# Side-chain preferences of a minibinder against 4-diphosphocytidyl-2-C-methyl-D-erythritol kinase

The target was 4-diphosphocytidyl-2-C-methyl-D-erythritol kinase from Alphaproteobacteria.

Target sequence: MPEKLTITAPAKVNLTLRITGRREDGYHELESLVAFAGCGDRLELAKASTTRLSVEGSDIVPTDETNLIMRALRALEAHIGKPLVTDICLHKNLPVAGGLGGGSADAAAVLNAVTRLFDLDVSDSARVGIAVDLGADVPACLAPGPCWMTGTGTDVTRLQNLPAADIVLVNPRVGLPTGPVFAALNRHDTPPARPSPPPALSDFGELCDFVTRQGNDLAAPAIEKVPEIGACLVALRDSGAACVGMSGSGASCFGLARVGDGQKIAAAYRKARKDDWCVASCLIGTRDAELAQLYQ

Starting binder sequence: MDLKDFFKNSPADDADEVMQYMLNEIAKQLDDPEVRKEIRELFKEAIEIFKKRPIYRWAYNFLKIYYKKYFGKDDQ

Predicted starting complex, target first:
Amino acid sequence: MPEKLTITAPAKVNLTLRITGRREDGYHELESLVAFAGCGDRLELAKASTTRLSVEGSDIVPTDETNLIMRALRALEAHIGKPLVTDICLHKNLPVAGGLGGGSADAAAVLNAVTRLFDLDVSDSARVGIAVDLGADVPACLAPGPCWMTGTGTDVTRLQNLPAADIVLVNPRVGLPTGPVFAALNRHDTPPARPSPPPALSDFGELCDFVTRQGNDLAAPAIEKVPEIGACLVALRDSGAACVGMSGSGASCFGLARVGDGQKIAAAYRKARKDDWCVASCLIGTRDAELAQLYQ
Amino acid sequence: MDLKDFFKNSPADDADEVMQYMLNEIAKQLDDPEVRKEIRELFKEAIEIFKKRPIYRWAYNFLKIYYKKYFGKDDQ
């Protein structure tokens, strides 16, 4: 049994996001093509004499019981009925609240890594139950792979395959985007339409066509509040991305590229926008071997 | 800001991290006793509304943890 583990918590990217309506109880329904990038936060976990969370790469991520990482650990302890004394070092590589699911991915990684580190007898359904109580995005991050997300974000259909692509992720590093969520949700709403079926995308061209046509309904109000998001999209396109979009509520944006082109696009982007966060990566598929590569 | 409207209207992407950021920003204002009192009452109100609805359980749990962090001593 290992005494320590390192795990990557992959960025969750909304390649598309449409608001499909508003329910009578006030909730908005959506549909979203979700993919995971081969980059993300990194967590180092070790069995220890004292439970501790430390964070590198951010001054604003809390290390106390309000952090989802600590809440995930405590939920596992409560489920097992005993302490799981762990030293956790979070390397916060993704922009905080940047539309890339960073905190949710971190929490899911903790659920998976602590189960493995302590060889716990915790069913998949129990981990999902814990994840649902932690956050709306946490369940999707437990098995990171392409999916079609519908309803209030809780209905997840796994996609068997997504065309291979490189992805460039960027963030303008200008404030956290609290306003775009509210601005998008103040629209006049109709009753929810029936969700579209999951897309079937055979190649990179079809993927980019779908992403471009569907877009992100939150993008226009987000750009109105944070014009730098618009500048990121222009710079990604000028750098050679085949298609571009905002992820989630922003402010992070992505550009898709054919396999092998991501690094040169990222290099061109960095020349145009020197102070932005920018990472070239790939989309993760649905194969078990790719998921196993998240551990070290 | 109306906490109940935030939870009802949040997209299911980064809602937990956005909420965490927003609550940390609110906490910076808690040095003012009148602001502290108003925010405490808003938390109590939101917690009671979300307590009764299973679809808000993640939000209810989030609010309870933050309430304990910032206002737990005020209840003693």

All structures and effects on binding were predicted computationally rather than measured.

## Helix 2 and its surroundings

The first mutant changed Y to F at position 21, where the helix 2 tyrosine rested on target L176. The substitution was predicted to be neutral, and the starting design remained the current lead. The phenylalanine lay against target I60 instead, suggesting that the hydroxyl was dispensable.

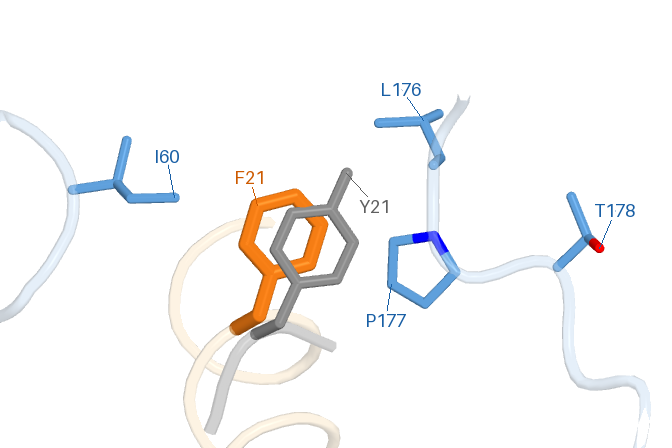
Y to F at position 21 near target I60, L176 and P177, with the old side chain gray, the new one orange and target residues blue. Each close-up shows one of several predicted models, with close polar atoms joined by dashes; some don't hold up in repeat predictions, and the text doesn't count them.

The next mutant combined D to I at position 14, D to S at position 16 and W to F at position 58. Binder D14 had hydrogen-bonded to the backbone of target G99, L100 and G101, and D16 to target S104, while W58 covered target D133 and G135. Predicted affinity fell sharply. The mutant could not be placed reliably, leaving no contacts to explain the loss.

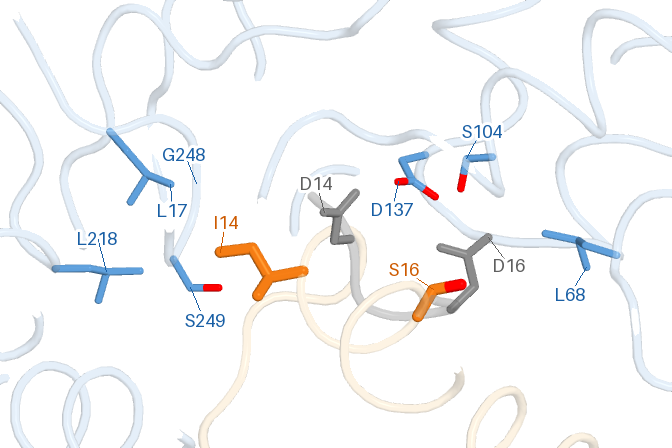
D to I at position 14 and D to S at position 16, with target L68, S104 and D137.

Changing I to Y at position 49 replaced a helix 3 residue with no consistent target partner. This was predicted to be beneficial, and the mutant became the current lead. The tyrosine only grazed target D25, and binder D14 gained contact with target A97; neither clearly explained the improvement.

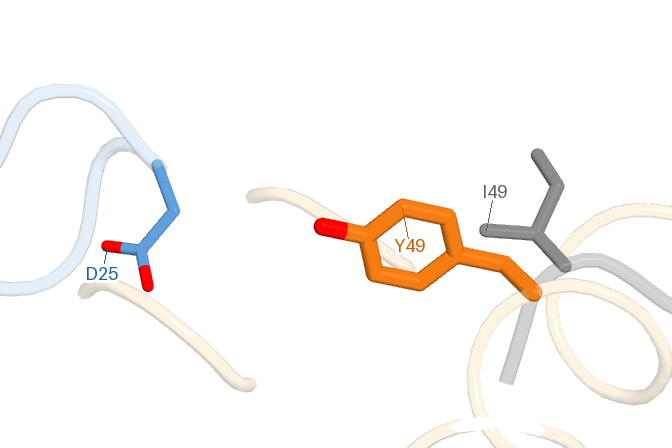
I to Y at position 49 beside target D25.

V to D at position 18 was tested with M to Q at position 22 and W to G at position 58. Binder V18 had brushed target A97, M22 had no stable partner, and W58 lay across target D133, G135 and A136. The combination was predicted to be deleterious. Although D18 hydrogen-bonded to target T178 and Q22 met target P177, glycine gave up the tryptophan's broad packing, which may have outweighed those gains.

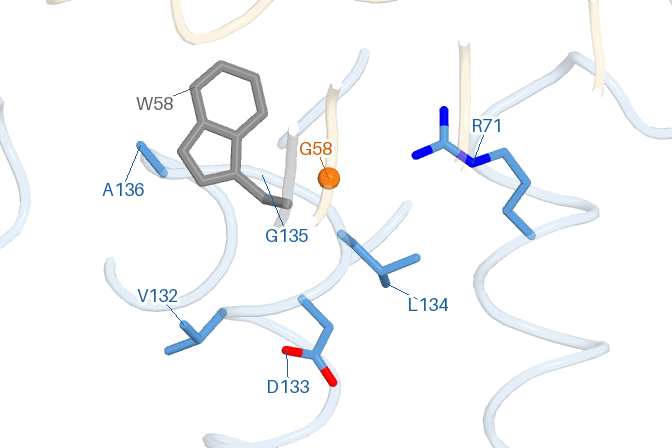
W to G at position 58, with target D133, G135 and A136.

## The acidic loop and its neighbours

Another mutant carried D to N at position 14, Y to F at position 21 and I to V at position 55. Binder D14 had contacted target A97 and G99, Y21 had touched target L176, and I55 lacked a regular contact. Predicted affinity barely moved, and the set was not retained. The asparagine kept the hydrogen bond to target G99, suggesting that polarity could suffice without charge. Binder F21 and V55 met target I60 and T152, respectively.

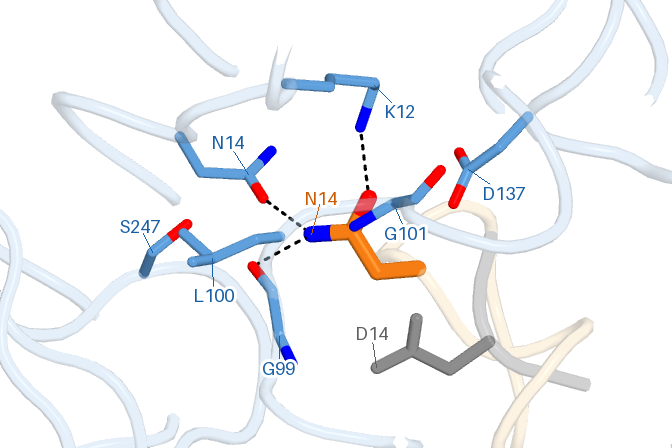
D to N at binder position 14, with target K12, G99 and D137.

D to W at position 14 was then joined by Q to W at position 20, which adjoined target P62, and R to Y at position 57, which formed a salt bridge with target D133. Together they were predicted to be harmful. Binder W14 exchanged the bond to target G99 for packing against target L17, L218 and S249, while W20 spread over target V61, P62 and V96. Y57 scarcely reached target D133. The added aromatic surface apparently failed to compensate for the lost polar interactions.

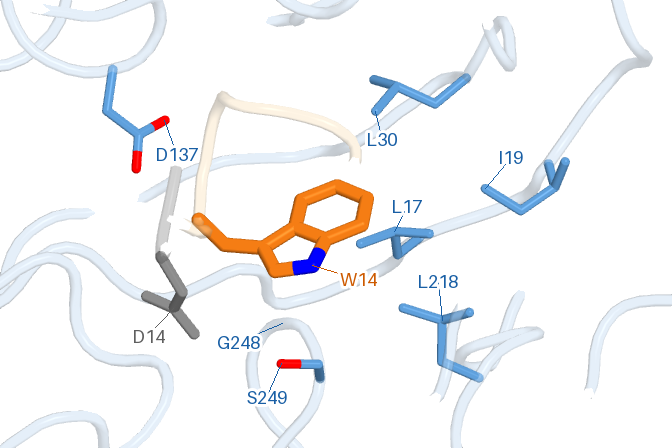
D to W at position 14 near target L17, L218 and S249, with the old binder laid onto the new pose.

The following mutant introduced A to V at position 12, V to D at position 18 and F to T at position 62. The old residues had made only glancing contacts: A12 with target A136 and D137, V18 with target A97, and F62 with target R71. Predicted affinity rose, and all three substitutions joined Y49 in the current lead. In a shifted pose, V12 packed against target F182, D18 and T62 hydrogen-bonded to target S249 and R71, respectively, and binder D14 paired with target K12. These firmer contacts probably helped, though no substitution could be credited alone.

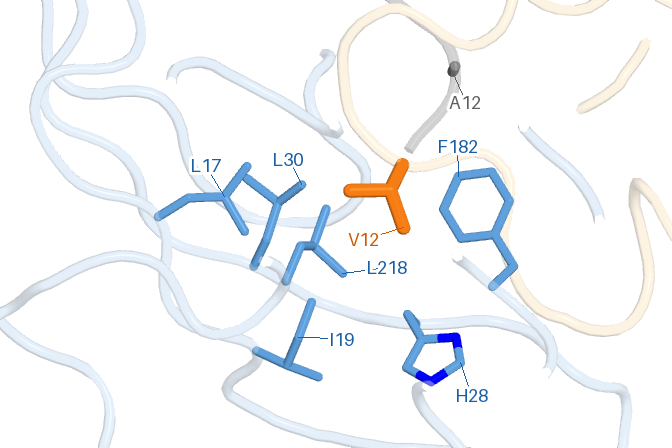
A to V at position 12 near target H28, L30 and F182, with the old binder laid onto the new pose.

## The charged faces of helices 2 and 4

D to I at position 16 was combined with Q to M at position 20 and K to Q at position 69. Binder D16 had hydrogen-bonded to target S104, A136 and D137, Q20 had touched target L68, and K69 had formed a salt bridge with target D64. The set was predicted to be severely damaging. No dependable pose emerged, so the loss of these polar bonds remained only a plausible cause.

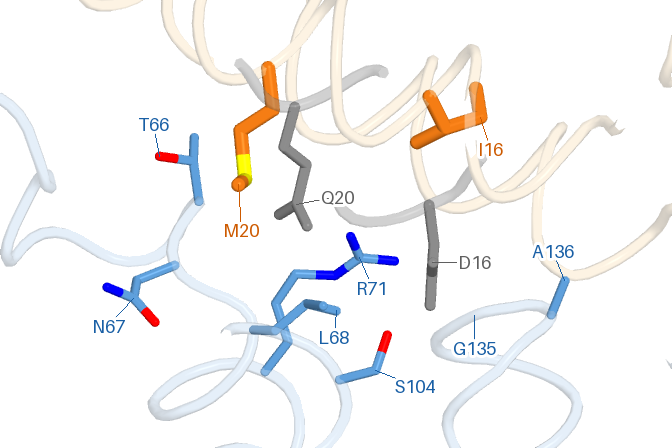
D to I at position 16 and Q to M at position 20 near target L68, S104 and A136, with the mutant laid onto the earlier pose.

Next came F to L at position 6, D to E at position 18 and R to P at position 57. Binder F6 had rested on target T178 and F182, D18 had contacted target T178 and S249, and R57 had paired with target D133. The substitutions were predicted to be tolerated but were not adopted. As the pose shifted, L6 disengaged, E18 hydrogen-bonded to target T178, and P57 packed against target D133. The arginine's salt bridge thus seemed dispensable in this combination.

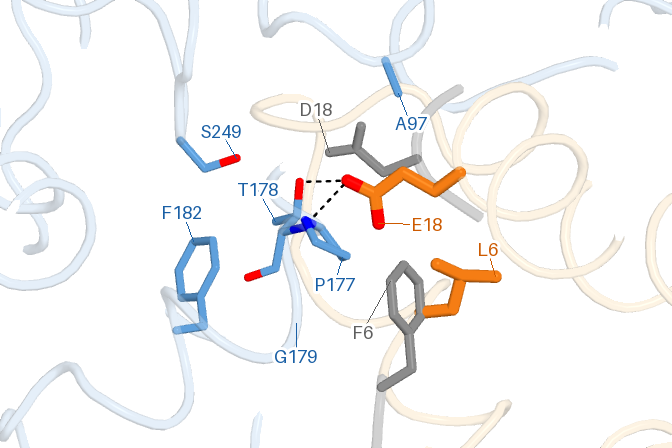
D to E at position 18 and F to L at position 6, with target P177, T178 and F182.

A further mutant changed K to E at position 8, E to K at position 17 and Q to H at position 20. Binder K8 had skimmed target G26, E17 had hydrogen-bonded to the backbone of target A97, G102 and G103, and Q20 had adjoined target L68. Predicted affinity fell. The binder moved, with K17 turning toward target L176, S249 and G250, H20 meeting target I60, V96 and A97, and E8 staying peripheral. A carboxylate can accept hydrogen bonds from backbone amides, whereas the lysine side chain cannot, which probably contributed.

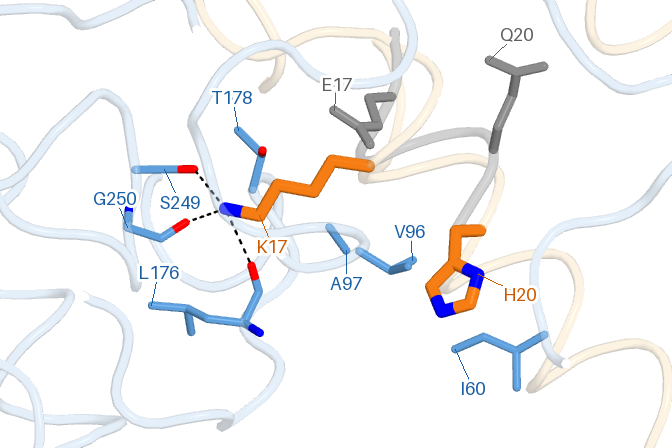
E to K at position 17 and Q to H at position 20, with target I60, A97, L176 and S249.

## The flanks of the central site

N to L at position 9 was tested with T to F at position 62 and Y to F at position 66. Binder N9 and T62 had hydrogen-bonded to target N186 and R71, respectively, and Y66 had leaned on target T66. This mutant was predicted to be strongly deleterious. In the altered pose, F62 packed against target R71, while L9 and F66 merely brushed target Y27 and T66. Removing these polar groups may have loosened both flanks.

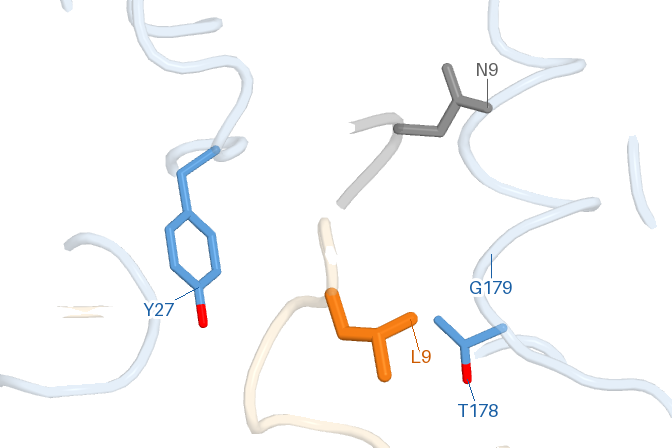
N to L at position 9 near target Y27, T178 and G179, with the old binder laid onto the new pose.

F to L at position 7 accompanied E to Q at position 17 and D to P at position 18. Binder F7 had no lasting contact, whereas E17 bonded to target A97, G102 and G103, and D18 to target S249. Predicted affinity dropped steeply. The pose changed, and of those hydrogen bonds only the one to target A97 survived. Binder L7 and P18 hardly touched the target. Losing both carboxylates was a likely cause, although proline could also have disturbed helix 2.

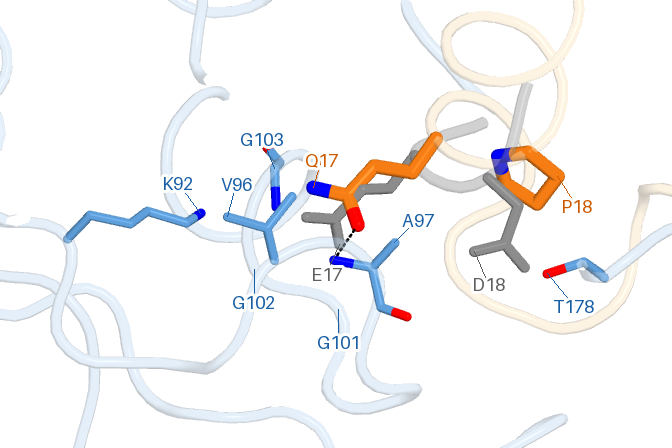
E to Q at position 17 and D to P at position 18, with target A97, G103 and T178.

Another set comprised F to I at position 7, Y to R at position 21 and N to D at position 61. Binder F7 had been unengaged, Y21 had covered target V96 and A97, and N61 had bonded to the backbone of target D133. These substitutions were predicted to be very harmful. The binder shifted, I7 stayed unengaged, and R21 and D61 made only marginal contacts. Arginine probably suited the nonpolar patch poorly, and aspartate may have been repelled by target D133.

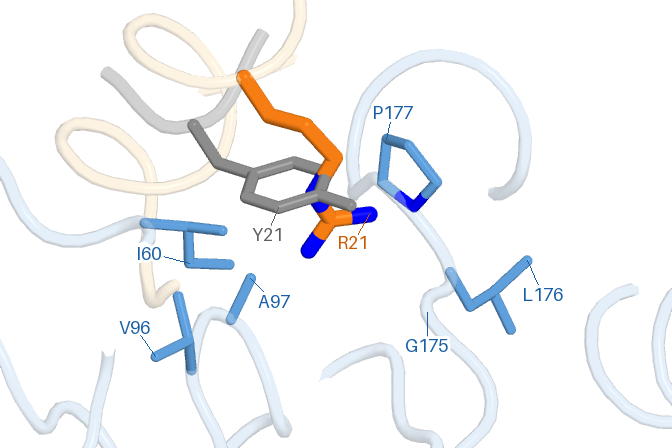
Y to R at position 21, with target V96, A97 and P177.

N to L at position 9 reappeared alongside N to Y at position 61 and Y to L at position 66. Binder N9 had contacted target F182 and N186, while N61 and Y66 engaged target D133 and T66. The outcome was a fall in predicted affinity. Despite a shift, Y61 and L66 packed against the same partners, but L9 made only faint contacts. The loss of both asparagines' hydrogen bonds offered a possible explanation.

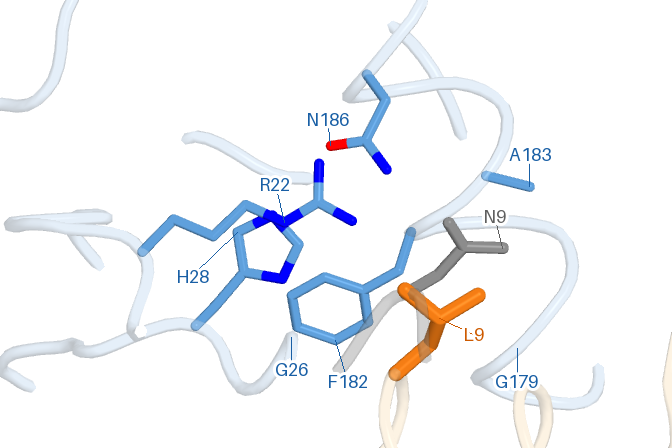
N to L at position 9, with target H28, F182 and N186.

D to F at position 14 was combined with E to K at position 17 and R to Y at position 57. Binder D14 and R57 had formed salt bridges with target K12 and D133, and E17 had bonded to target A97, G102 and G103. The mutant was predicted to be highly damaging. In a new pose, F14 lay against target L17, T178, F182 and G248, K17 again turned toward target S249, and Y57 rested on target D133. Nonpolar packing seemed a poor replacement for the central acidic contacts.

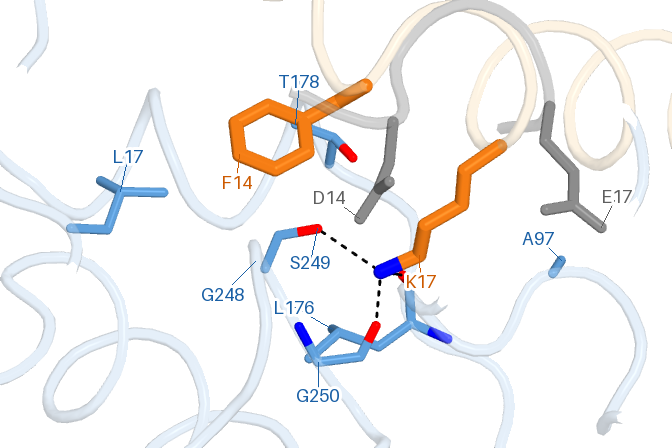
E to K at position 17 and D to F at position 14, with target L17, L176 and S249.

N to Y at position 9 was introduced with S to I at position 10 and N to H at position 24. Binder N9 and S10 had both touched target F182 and hydrogen-bonded to target N186 and H28, respectively, while N24 adjoined target P62. The combination was predicted to be advantageous and became the current lead. As the binder resettled, Y9 kept the bond to target N186 and covered target G179, F182 and A183. The I10 backbone bonded to target Y27, and H24 met target I60. Unlike leucine, tyrosine offered both packing and a hydrogen bond, a plausible advantage that was not tested in isolation.

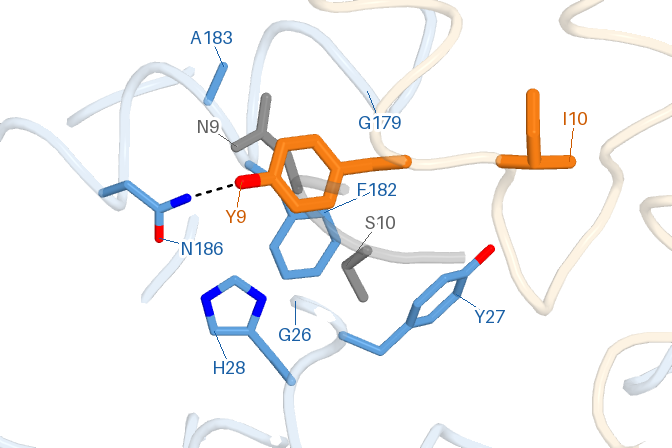
N to Y at position 9 and S to I at position 10 near target Y27, F182 and N186, with the old binder laid onto the new pose.

## The interface as a whole

This last mutant ranked best overall, with a confidently modelled interface and a predicted affinity far above that of the starting design. It carried the substituted residues Y9, I10, V12, D18, H24, Y49 and T62.

Final binder sequence: MDLKDFFKYIPVDDADEDMQYMLHEIAKQLDDPEVRKEIRELFKEAIEYFKKRPIYRWAYNTLKIYYKKYFGKDDQ

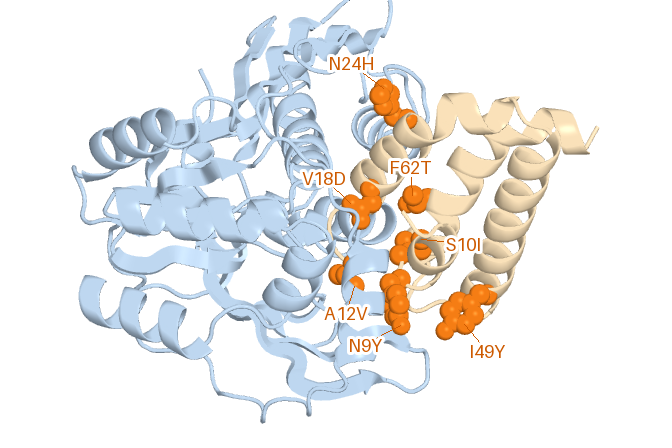
The whole final complex, with the target pale blue, the binder pale orange and side chains that differ from the start as orange spheres.

The predictions favored an acidic centre. In the final model, binder D14 and E17 bonded to the target backbone around G103, and D18 to target T178, while binder D13, D16 and E17 formed salt bridges with target K12, R71 and K92, respectively. Asparagine at position 14 and glutamate at position 18 appeared acceptable. Around this centre, the favored binder had aromatic residues at positions 21 and 58, tyrosine at positions 9, 49 and 66, threonine at position 62, and K69 opposite target D64.

Because most substitutions came in groups, the choices to avoid were less certain. The predictions disfavored binders with large hydrophobic residues at position 14, no carboxylate at position 16 or 17, leucine at position 9, proline at position 18, arginine at position 21, or a smaller residue in place of W58.